Side-chain substitutions in a nanobody against a myelin-associated glycoprotein-like protein

The target is a myelin-associated glycoprotein-like protein from Pseudocrenilabrinae, and the binder is a 122-residue nanobody. All structures and outcomes here come from computation rather than measurement.

Target sequence: MSFVTVQSVNIMTGIMLLSLLFIPKPSTACPEYSDLFITAPTEMEALSGSCLQIPCSFSAAGPVKFDIRRAVFGVWIKNHSNVNKFPNNEISNSSGTVNIYPMKITGNLKEKNCTTLFSNLTTTYTNTYYFRIMNWPFRATAACDPLKIKIK

Starting nanobody: EVQLQASGGGFVQPGGSLRLSCAASGSGFSDYSIGWFRQAPGKEREFVSAIDSEDRDGSYYADSVKGRFTISRDNSKNTVYLQMNSLRAEDTATYYCAPLGSDRYPYSPKYWGQGTQVTVSS

Backbone model:
Amino acid sequence: MSFVTVQSVNIMTGIMLLSLLFIPKPSTACPEYSDLFITAPTEMEALSGSCLQIPCSFSAAGPVKFDIRRAVFGVWIKNHSNVNKFPNNEISNSSGTVNIYPMKITGNLKEKNCTTLFSNLTTTYTNTYYFRIMNWPFRATAACDPLKIKIK
Amino acid sequence: EVQLQASGGGFVQPGGSLRLSCAASGSGFSDYSIGWFRQAPGKEREFVSAIDSEDRDGSYYADSVKGRFTISRDNSKNTVYLQMNSLRAEDTATYYCAPLGSDRYPYSPKYWGQGTQVTVSS
Repeated sequence: MSFVTVQSVNIMTGIMLLSLLFIPKPSTACPEYSDLFITAPTEMEALSGSCLQIPCSFSAAGPVKFDIRRAVFGVWIKNHSNVNKFPNNEISNSSGTVNIYPMKITGNLKEKNCTTLFSNLTTTYTNTYYFRIMNWPFRATAACDPLKIKIK
Repeated sequence: EVQLQASGGGFVQPGGSLRLSCAASGSGFSDYSIGWFRQAPGKEREFVSAIDSEDRDGSYYADSVKGRFTISRDNSKNTVYLQMNSLRAEDTATYYCAPLGSDRYPYSPKYWGQGTQVTVSS
């Protein structure tokens, strides 16, 4: 009786997960390949004048491996994920060469932790954001994992 | 869009040398970092070497080929080269070239082309 009840709950949960997987939704499927995925809230809200901590972890895939023996940099991108086409959408990086938005990665990237503190919020920061790893020769943007942030 | 074609494979004895070419057609070749990959029958495709688009990060080699293989590029000819020296039987594979680090060109078979066969045998 309890096993049947557990199966029924698992079946219902599995049906929801299978439906998401069969209908390529942003969190678990992409139209093509992605070499980087993040686990973070999909939507967040915050008040102007405050700070927002974004919990974040990532996983890497593909034939070029992520390797902690090499330099690792994190990059935040606004609006559109393709930085090659829209290079001005890079708004912060952990190397310190770009600091347009006050997004500081506080997690240890070598532990695959991309937790970020977004400070001094203003309503102009309301946007969709994407995360990117630079770990030459591994480079990838988590284009299937947008983070929407609304500042009120 | 860039399109890449690998060539220059062949038969060679152990200890021999080959030079592979990755020729690009289309626009924007100098903007792409290029990688070499190889796949032996029954094995997964593995990374071999990479060269950065603007010589900022330079060249990178997998441990299995470091010191034996040299990657270079000539943007005036839209070509990347892989000089393979001191070849061993375990280097036998189909070699592919592909653009790296691009969300436009993920690691998908349609972007890798046909490859070129390298066979190292006595």

Numbering runs sequentially along each chain, without an antibody scheme. The starting nanobody surrounds target Trp136 with Ser33, Ala50, Asp52, Asp57, Tyr60 and Leu100, and both aspartates form salt bridges with target Arg139. Framework aromatics cover target Pro63, Val64 and Pro137, while the CDR3 loop lies across target Tyr33. Each round is compared with the baseline, the best design so far.

1. In silico, the Ser102Val and Tyr107Asn variant's affinity improves over the starting design. In CDR3, position 102 only grazes target Asn84 before and after, while Asn107 gives up the tyrosine's packing against target Asp35, Pro63 and Val64. Binder Asp103 also stops resting on target Thr141. These contacts do not explain the gain. Both substitutions enter the baseline.

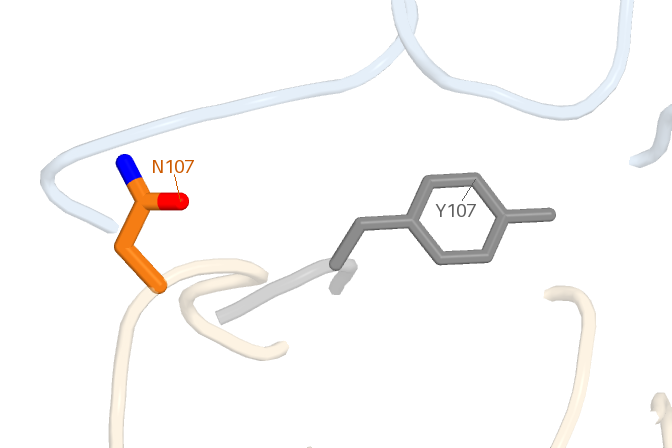
Tyr107Asn, with the old side chain gray and the new orange; target residues, blue in other close-ups, are too distant to draw. These views use one predicted model apiece and draw its polar contacts as dashes; some don't hold up in repeat predictions, and the text doesn't count them.

2. In the model, Leu100Trp and Gly101Ser render the binder far less sticky. In CDR3, position 100 leaves target Trp136 for Val64, and position 101 trades its backbone hydrogen bond to target Arg132 for a bond to Asn84. The pose shifts, suggesting that the added bulk fits poorly. The baseline stands.

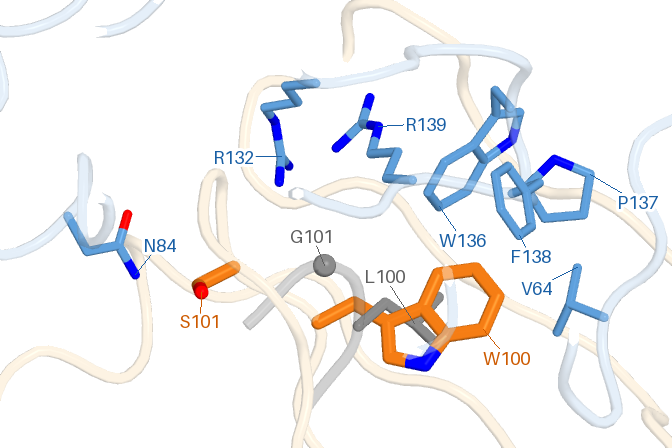
Leu100Trp and Gly101Ser with target Val64, Asn84, Arg132 and Trp136.

3. The Asp52Gln and Pro106Trp variant's affinity is estimated to be far below the baseline's. Neutral Gln52 in CDR2 still touches target Trp136 but loses the salt bridge to Arg139. That loss may outweigh the new contacts of CDR3 Trp106 with target Asp35, Gly62 and Pro63. Neither is kept.

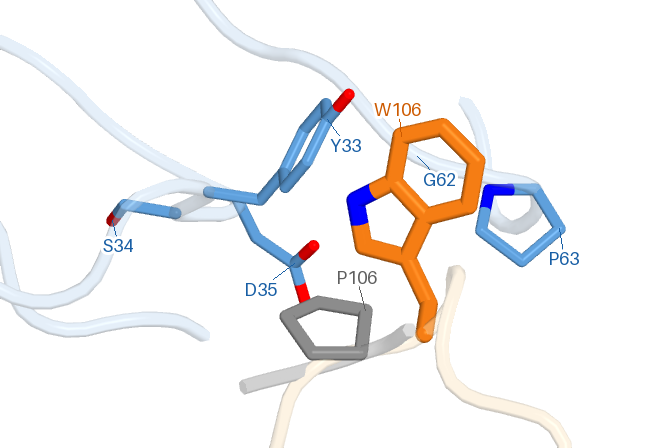
Pro106Trp with target Asp35, Gly62 and Pro63.

4. In simulations, the Ser33Glu and Tyr105Phe variant binds far less favorably and is dropped. Glu33 in CDR1 gains a salt bridge to target Arg139 while binder Asp52 loses its own, suggesting that the acids compete. In CDR3, Phe105 lacks the tyrosine's packing on target Pro31 and Tyr33, and binder Leu100 comes off target Trp136.

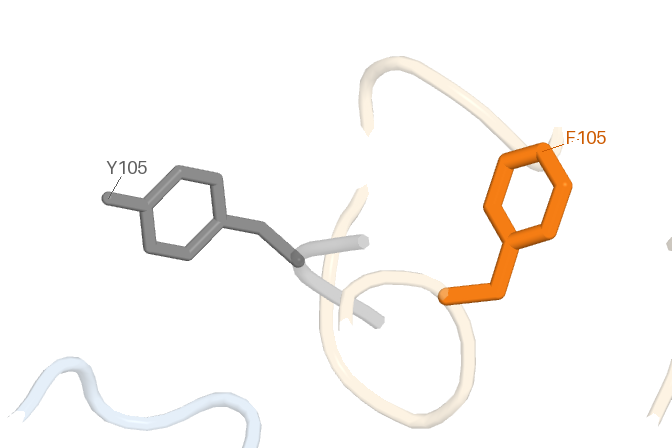
Tyr105Phe, with the old binder overlaid on the new pose.

5. With Tyr105His and Pro106Ser installed, the nanobody is predicted to be an inferior binder. The smaller ring at 105 keeps target Pro31 but loses Tyr33, and binder Ser106 only brushes both. Framework Tyr60 also loses its hydrogen bond to target Arg70, so the cost may extend beyond CDR3. The baseline holds.

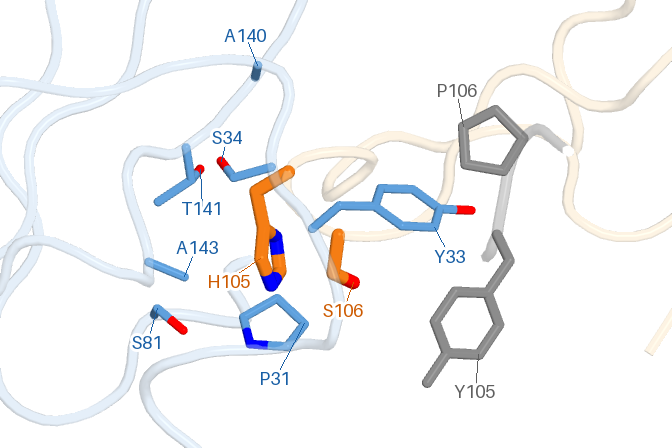
Tyr105His and Pro106Ser with target Pro31 and Tyr33.

6. The Ala50Phe and Gly101Leu variant's computed affinity declines sharply, and it is set aside. Binder Ala50 normally sits against target Trp136, and the backbone of binder Gly101 bonds to target Arg132. Large side chains may crowd these sites, but the variant cannot be placed reliably.

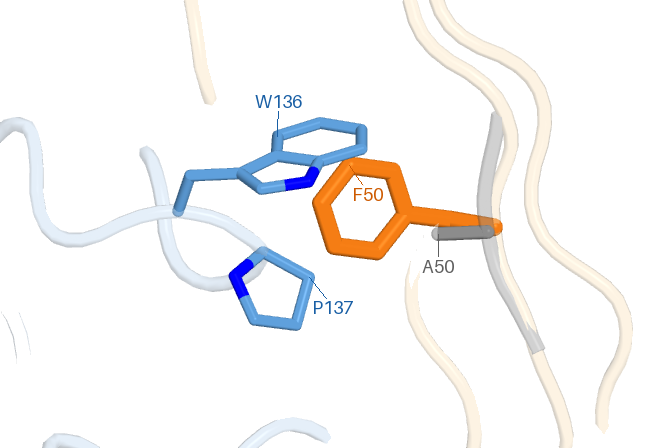
Ala50Phe on the earlier pose, with target Trp136 and Pro137.

7. As modelled, Ala50Gly and Asp52Tyr make the binder much less sticky. These CDR2 substitutions remove a methyl group that touches target Trp136 and a charge that pairs with target Arg139. Either loss could matter, though no dependable pose emerges. Neither is retained.

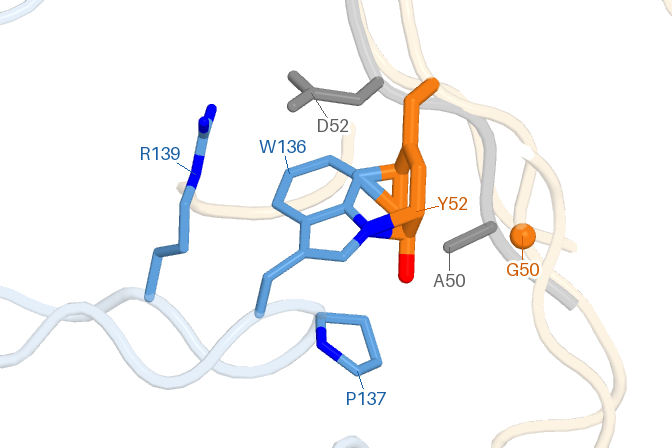
Ala50Gly and Asp52Tyr with target Trp136, Pro137 and Arg139.

8. The Leu100Asp and Val102Ser variant's estimated affinity is lower than the baseline's. Asp100 exchanges packing on target Trp136 for a salt bridge to Arg139, while the restored binder Ser102 makes only glancing contact. Another charge pair seems a poor replacement for nonpolar packing, although the reversion may also contribute. The baseline stays.

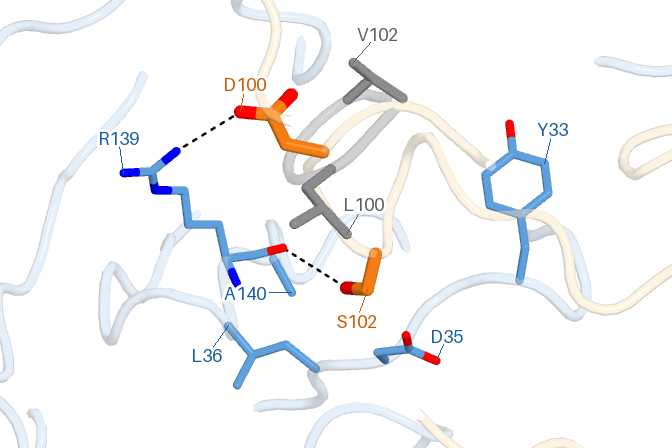
Leu100Asp and Val102Ser with target Tyr33, Arg139 and Ala140.

9. In simulations, the Ser33Arg and Leu100Val variant binds much less favorably and is discarded. Both original residues touch target Trp136, and the serine hydrogen-bonds to target Arg139. An arginine could repel that partner and valine may be too short, but the new pose is too uncertain to tell.

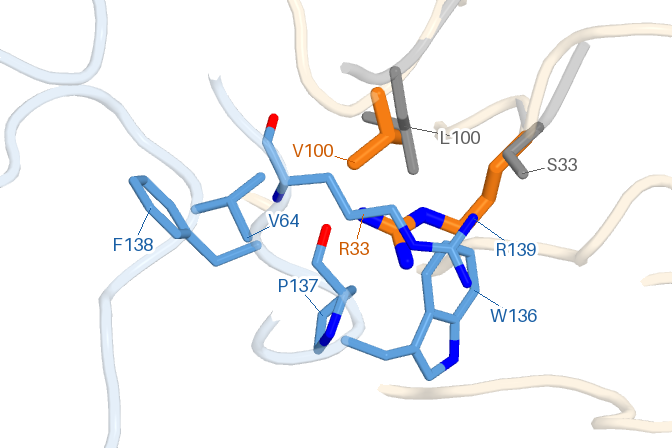
Ser33Arg and Leu100Val on the earlier pose, with target Trp136 and Arg139.

10. With Ile51Phe and Tyr105Trp, the nanobody is expected to be a weaker binder. Position 51 in CDR2 only skims target Trp136 either way. Binder Trp105 grazes target Tyr33 and Asp35, whereas tyrosine sits against Pro31 and Tyr33, so the larger ring apparently fits less well. Neither carries forward.

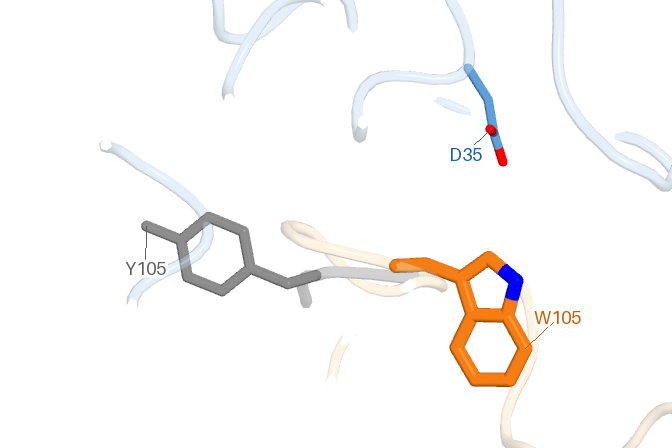
Tyr105Trp with target Asp35.

11. In silico, the Gly58His and Tyr105Ser variant's affinity declines. His58 in CDR2 gains packing and a hydrogen bond with target Trp136, but binder Ser105 has no lasting contact. Losing the tyrosine ring may cost more than the histidine adds. The baseline is unchanged.

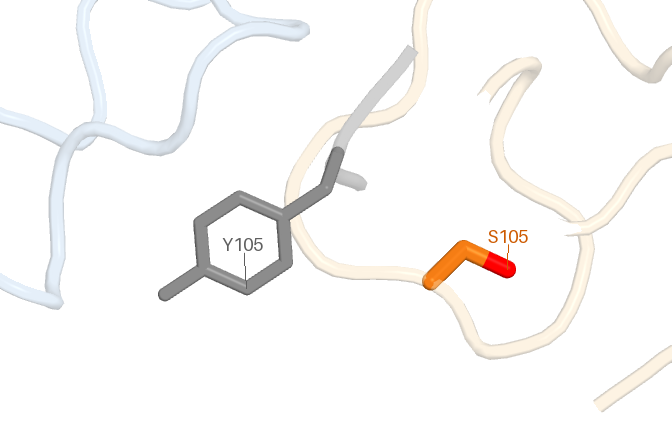
Tyr105Ser, with the old binder overlaid on the new pose.

12. In the model, Gly58Asp and Asp103Thr leave the binder about as sticky as before. Position 58 remains at the fringe of target Trp136, and CDR3 position 103 loses a hydrogen bond to target Ser81. That bond appears dispensable, unless the substitutions offset each other. The baseline remains.

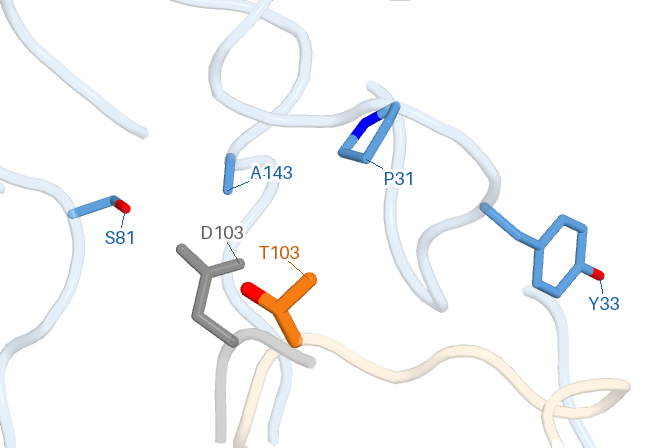
Asp103Thr with target Tyr33, Ser81 and Ala143.

13. The Leu100Ile and Arg104Trp variant's affinity is estimated to be higher than the baseline's. Isoleucine, equally large but differently branched, keeps target Trp136 and also lies against Arg139. In CDR3, Arg104 hardly reaches target Pro31, whereas tryptophan's broad ring rests on target Asn82. Either added contact could explain the gain, and both substitutions join the baseline.

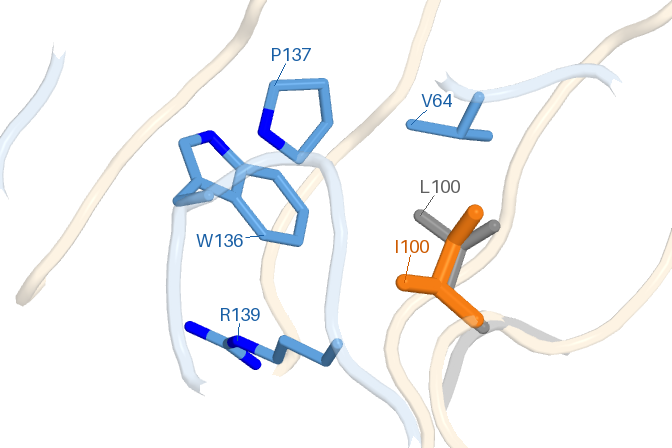
Leu100Ile with target Val64, Trp136, Pro137 and Arg139.

14. In simulations, the Asp52Arg and Pro106Arg variant binds far less favorably and is rejected. It reverses the charge facing target Arg139 and removes a proline that now lies on target Tyr33. Repulsion is plausible, but there is no trustworthy pose to confirm it.

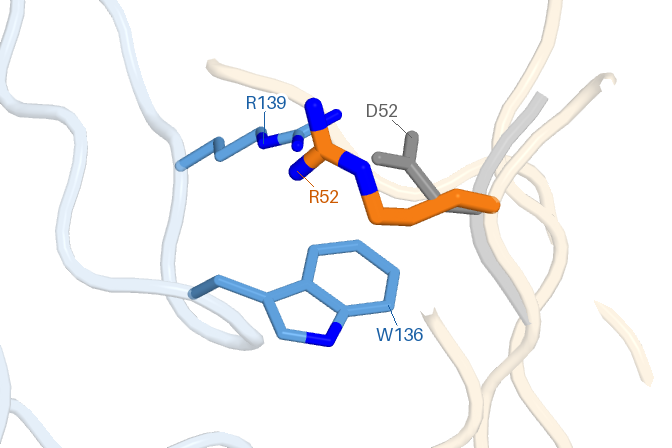
Asp52Arg on the earlier pose, with target Trp136 and Arg139.

15. With Asp52Gln and Gly101Tyr installed, the nanobody is predicted to be a far poorer binder. It loses an acid facing target Arg139 and gains bulk where its backbone meets target Arg132. Both could hurt, though the variant's placement is unresolved. Neither is kept.

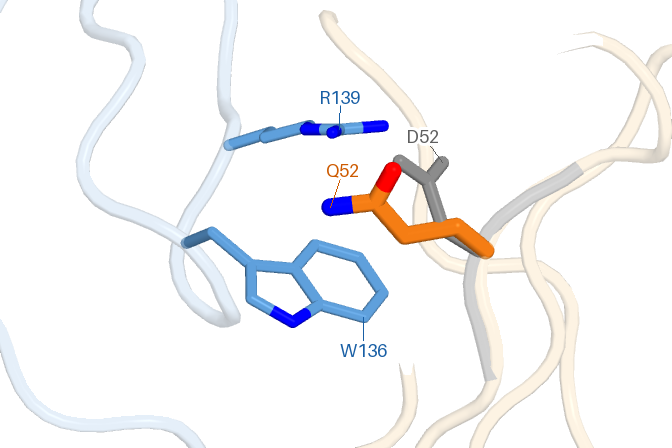
Asp52Gln on the earlier pose, with target Trp136 and Arg139.

16. The Asp52Gln and Ser108Leu variant's computed affinity falls steeply. Both salt bridges to target Arg139 disappear, and binder Asp57 and Ile100 come away from target Trp136. In CDR3, Leu108 loses the serine's contact with target Tyr33. The spread of losses suggests that these contacts support one another. The baseline stands.

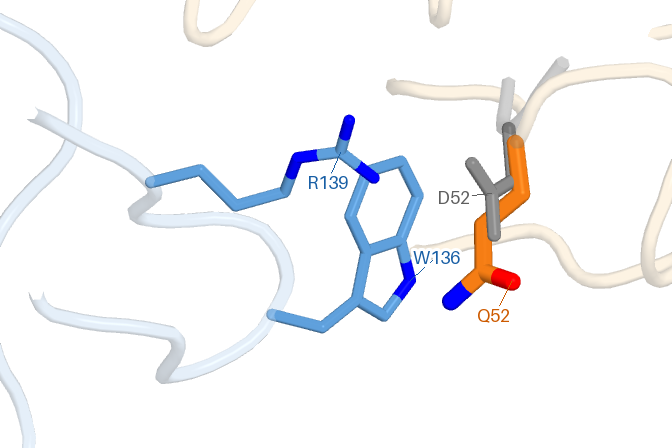
Asp52Gln with target Trp136 and Arg139.

17. As modelled, Asp57Tyr and Gly58Val render the binder far less sticky. In CDR2, Tyr57 loses both target Trp136 and the Arg139 salt bridge, while binder Val58 stays peripheral. Binder Ile100 and Pro106 also lose their packing on target Trp136 and Tyr33, respectively, so the aspartate may help anchor the wider interface. The pair is dropped.

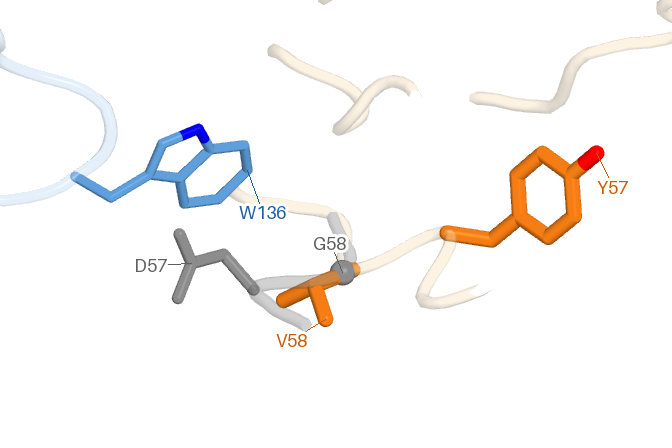
Asp57Tyr and Gly58Val with target Trp136.

18. The Ile100Leu and Pro106Val variant's affinity is estimated to be lower than the baseline's. Leucine keeps target Trp136 but gives up Arg139, and valine meets target Asp35 instead of Tyr33. This fits a preference for isoleucine, for proline against an aromatic ring, or both. Neither substitution is adopted.

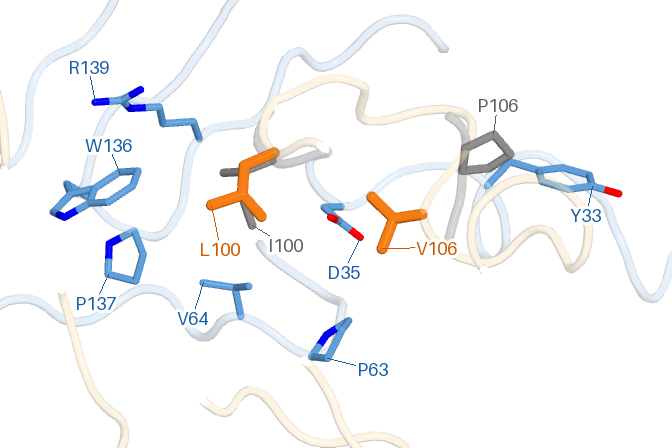
Ile100Leu and Pro106Val with target Tyr33, Asp35, Trp136 and Arg139.

The best design overall carries Leu100Ile, Ser102Val, Arg104Trp and Tyr107Asn, from rounds 1 and 13. It is predicted to bind better than the start, with a confidently modelled interface in which binder Asn107 hydrogen-bonds to target Asp35.

Final nanobody: EVQLQASGGGFVQPGGSLRLSCAASGSGFSDYSIGWFRQAPGKEREFVSAIDSEDRDGSYYADSVKGRFTISRDNSKNTVYLQMNSLRAEDTATYYCAPIGVDWYPNSPKYWGQGTQVTVSS

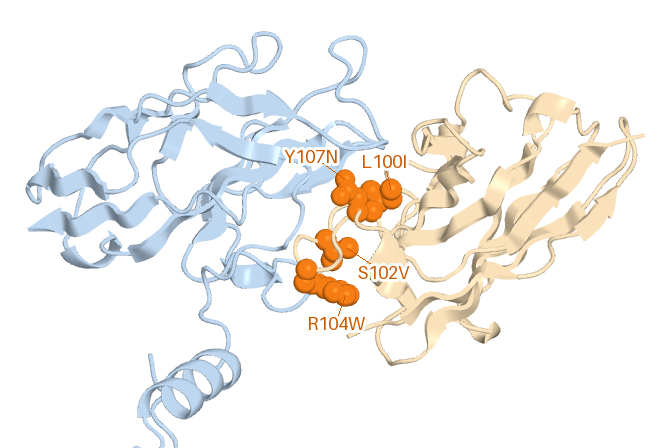
The final complex, with the target pale blue, the binder pale orange and side chains changed from the start as orange spheres.

The predictions favor a binder that encloses target Trp136 and pairs acids with target Arg139. On the nanobody, that means aspartates at 52 and 57, small residues at 33 and 50, an aliphatic side chain such as isoleucine at 100, and glycine at 101. Framework Phe37, Phe47 and Tyr60 add aromatic packing against target Pro63, Val64, Arg70 and Pro137. In CDR3, the favored combination includes Val102 and Asn107, with Trp104 on target Asn82, and binder Pro106 and Ser108 on target Tyr33. Binder Tyr105 also seems worth keeping, since every variant replacing it fares worse, although it is not among the final contacts.

The predictions disfavor removing either CDR2 acid, enlarging the small residues, or trading packing on target Trp136 for an extra salt bridge. Because the substitutions all come in pairs, each single-position preference remains an inference.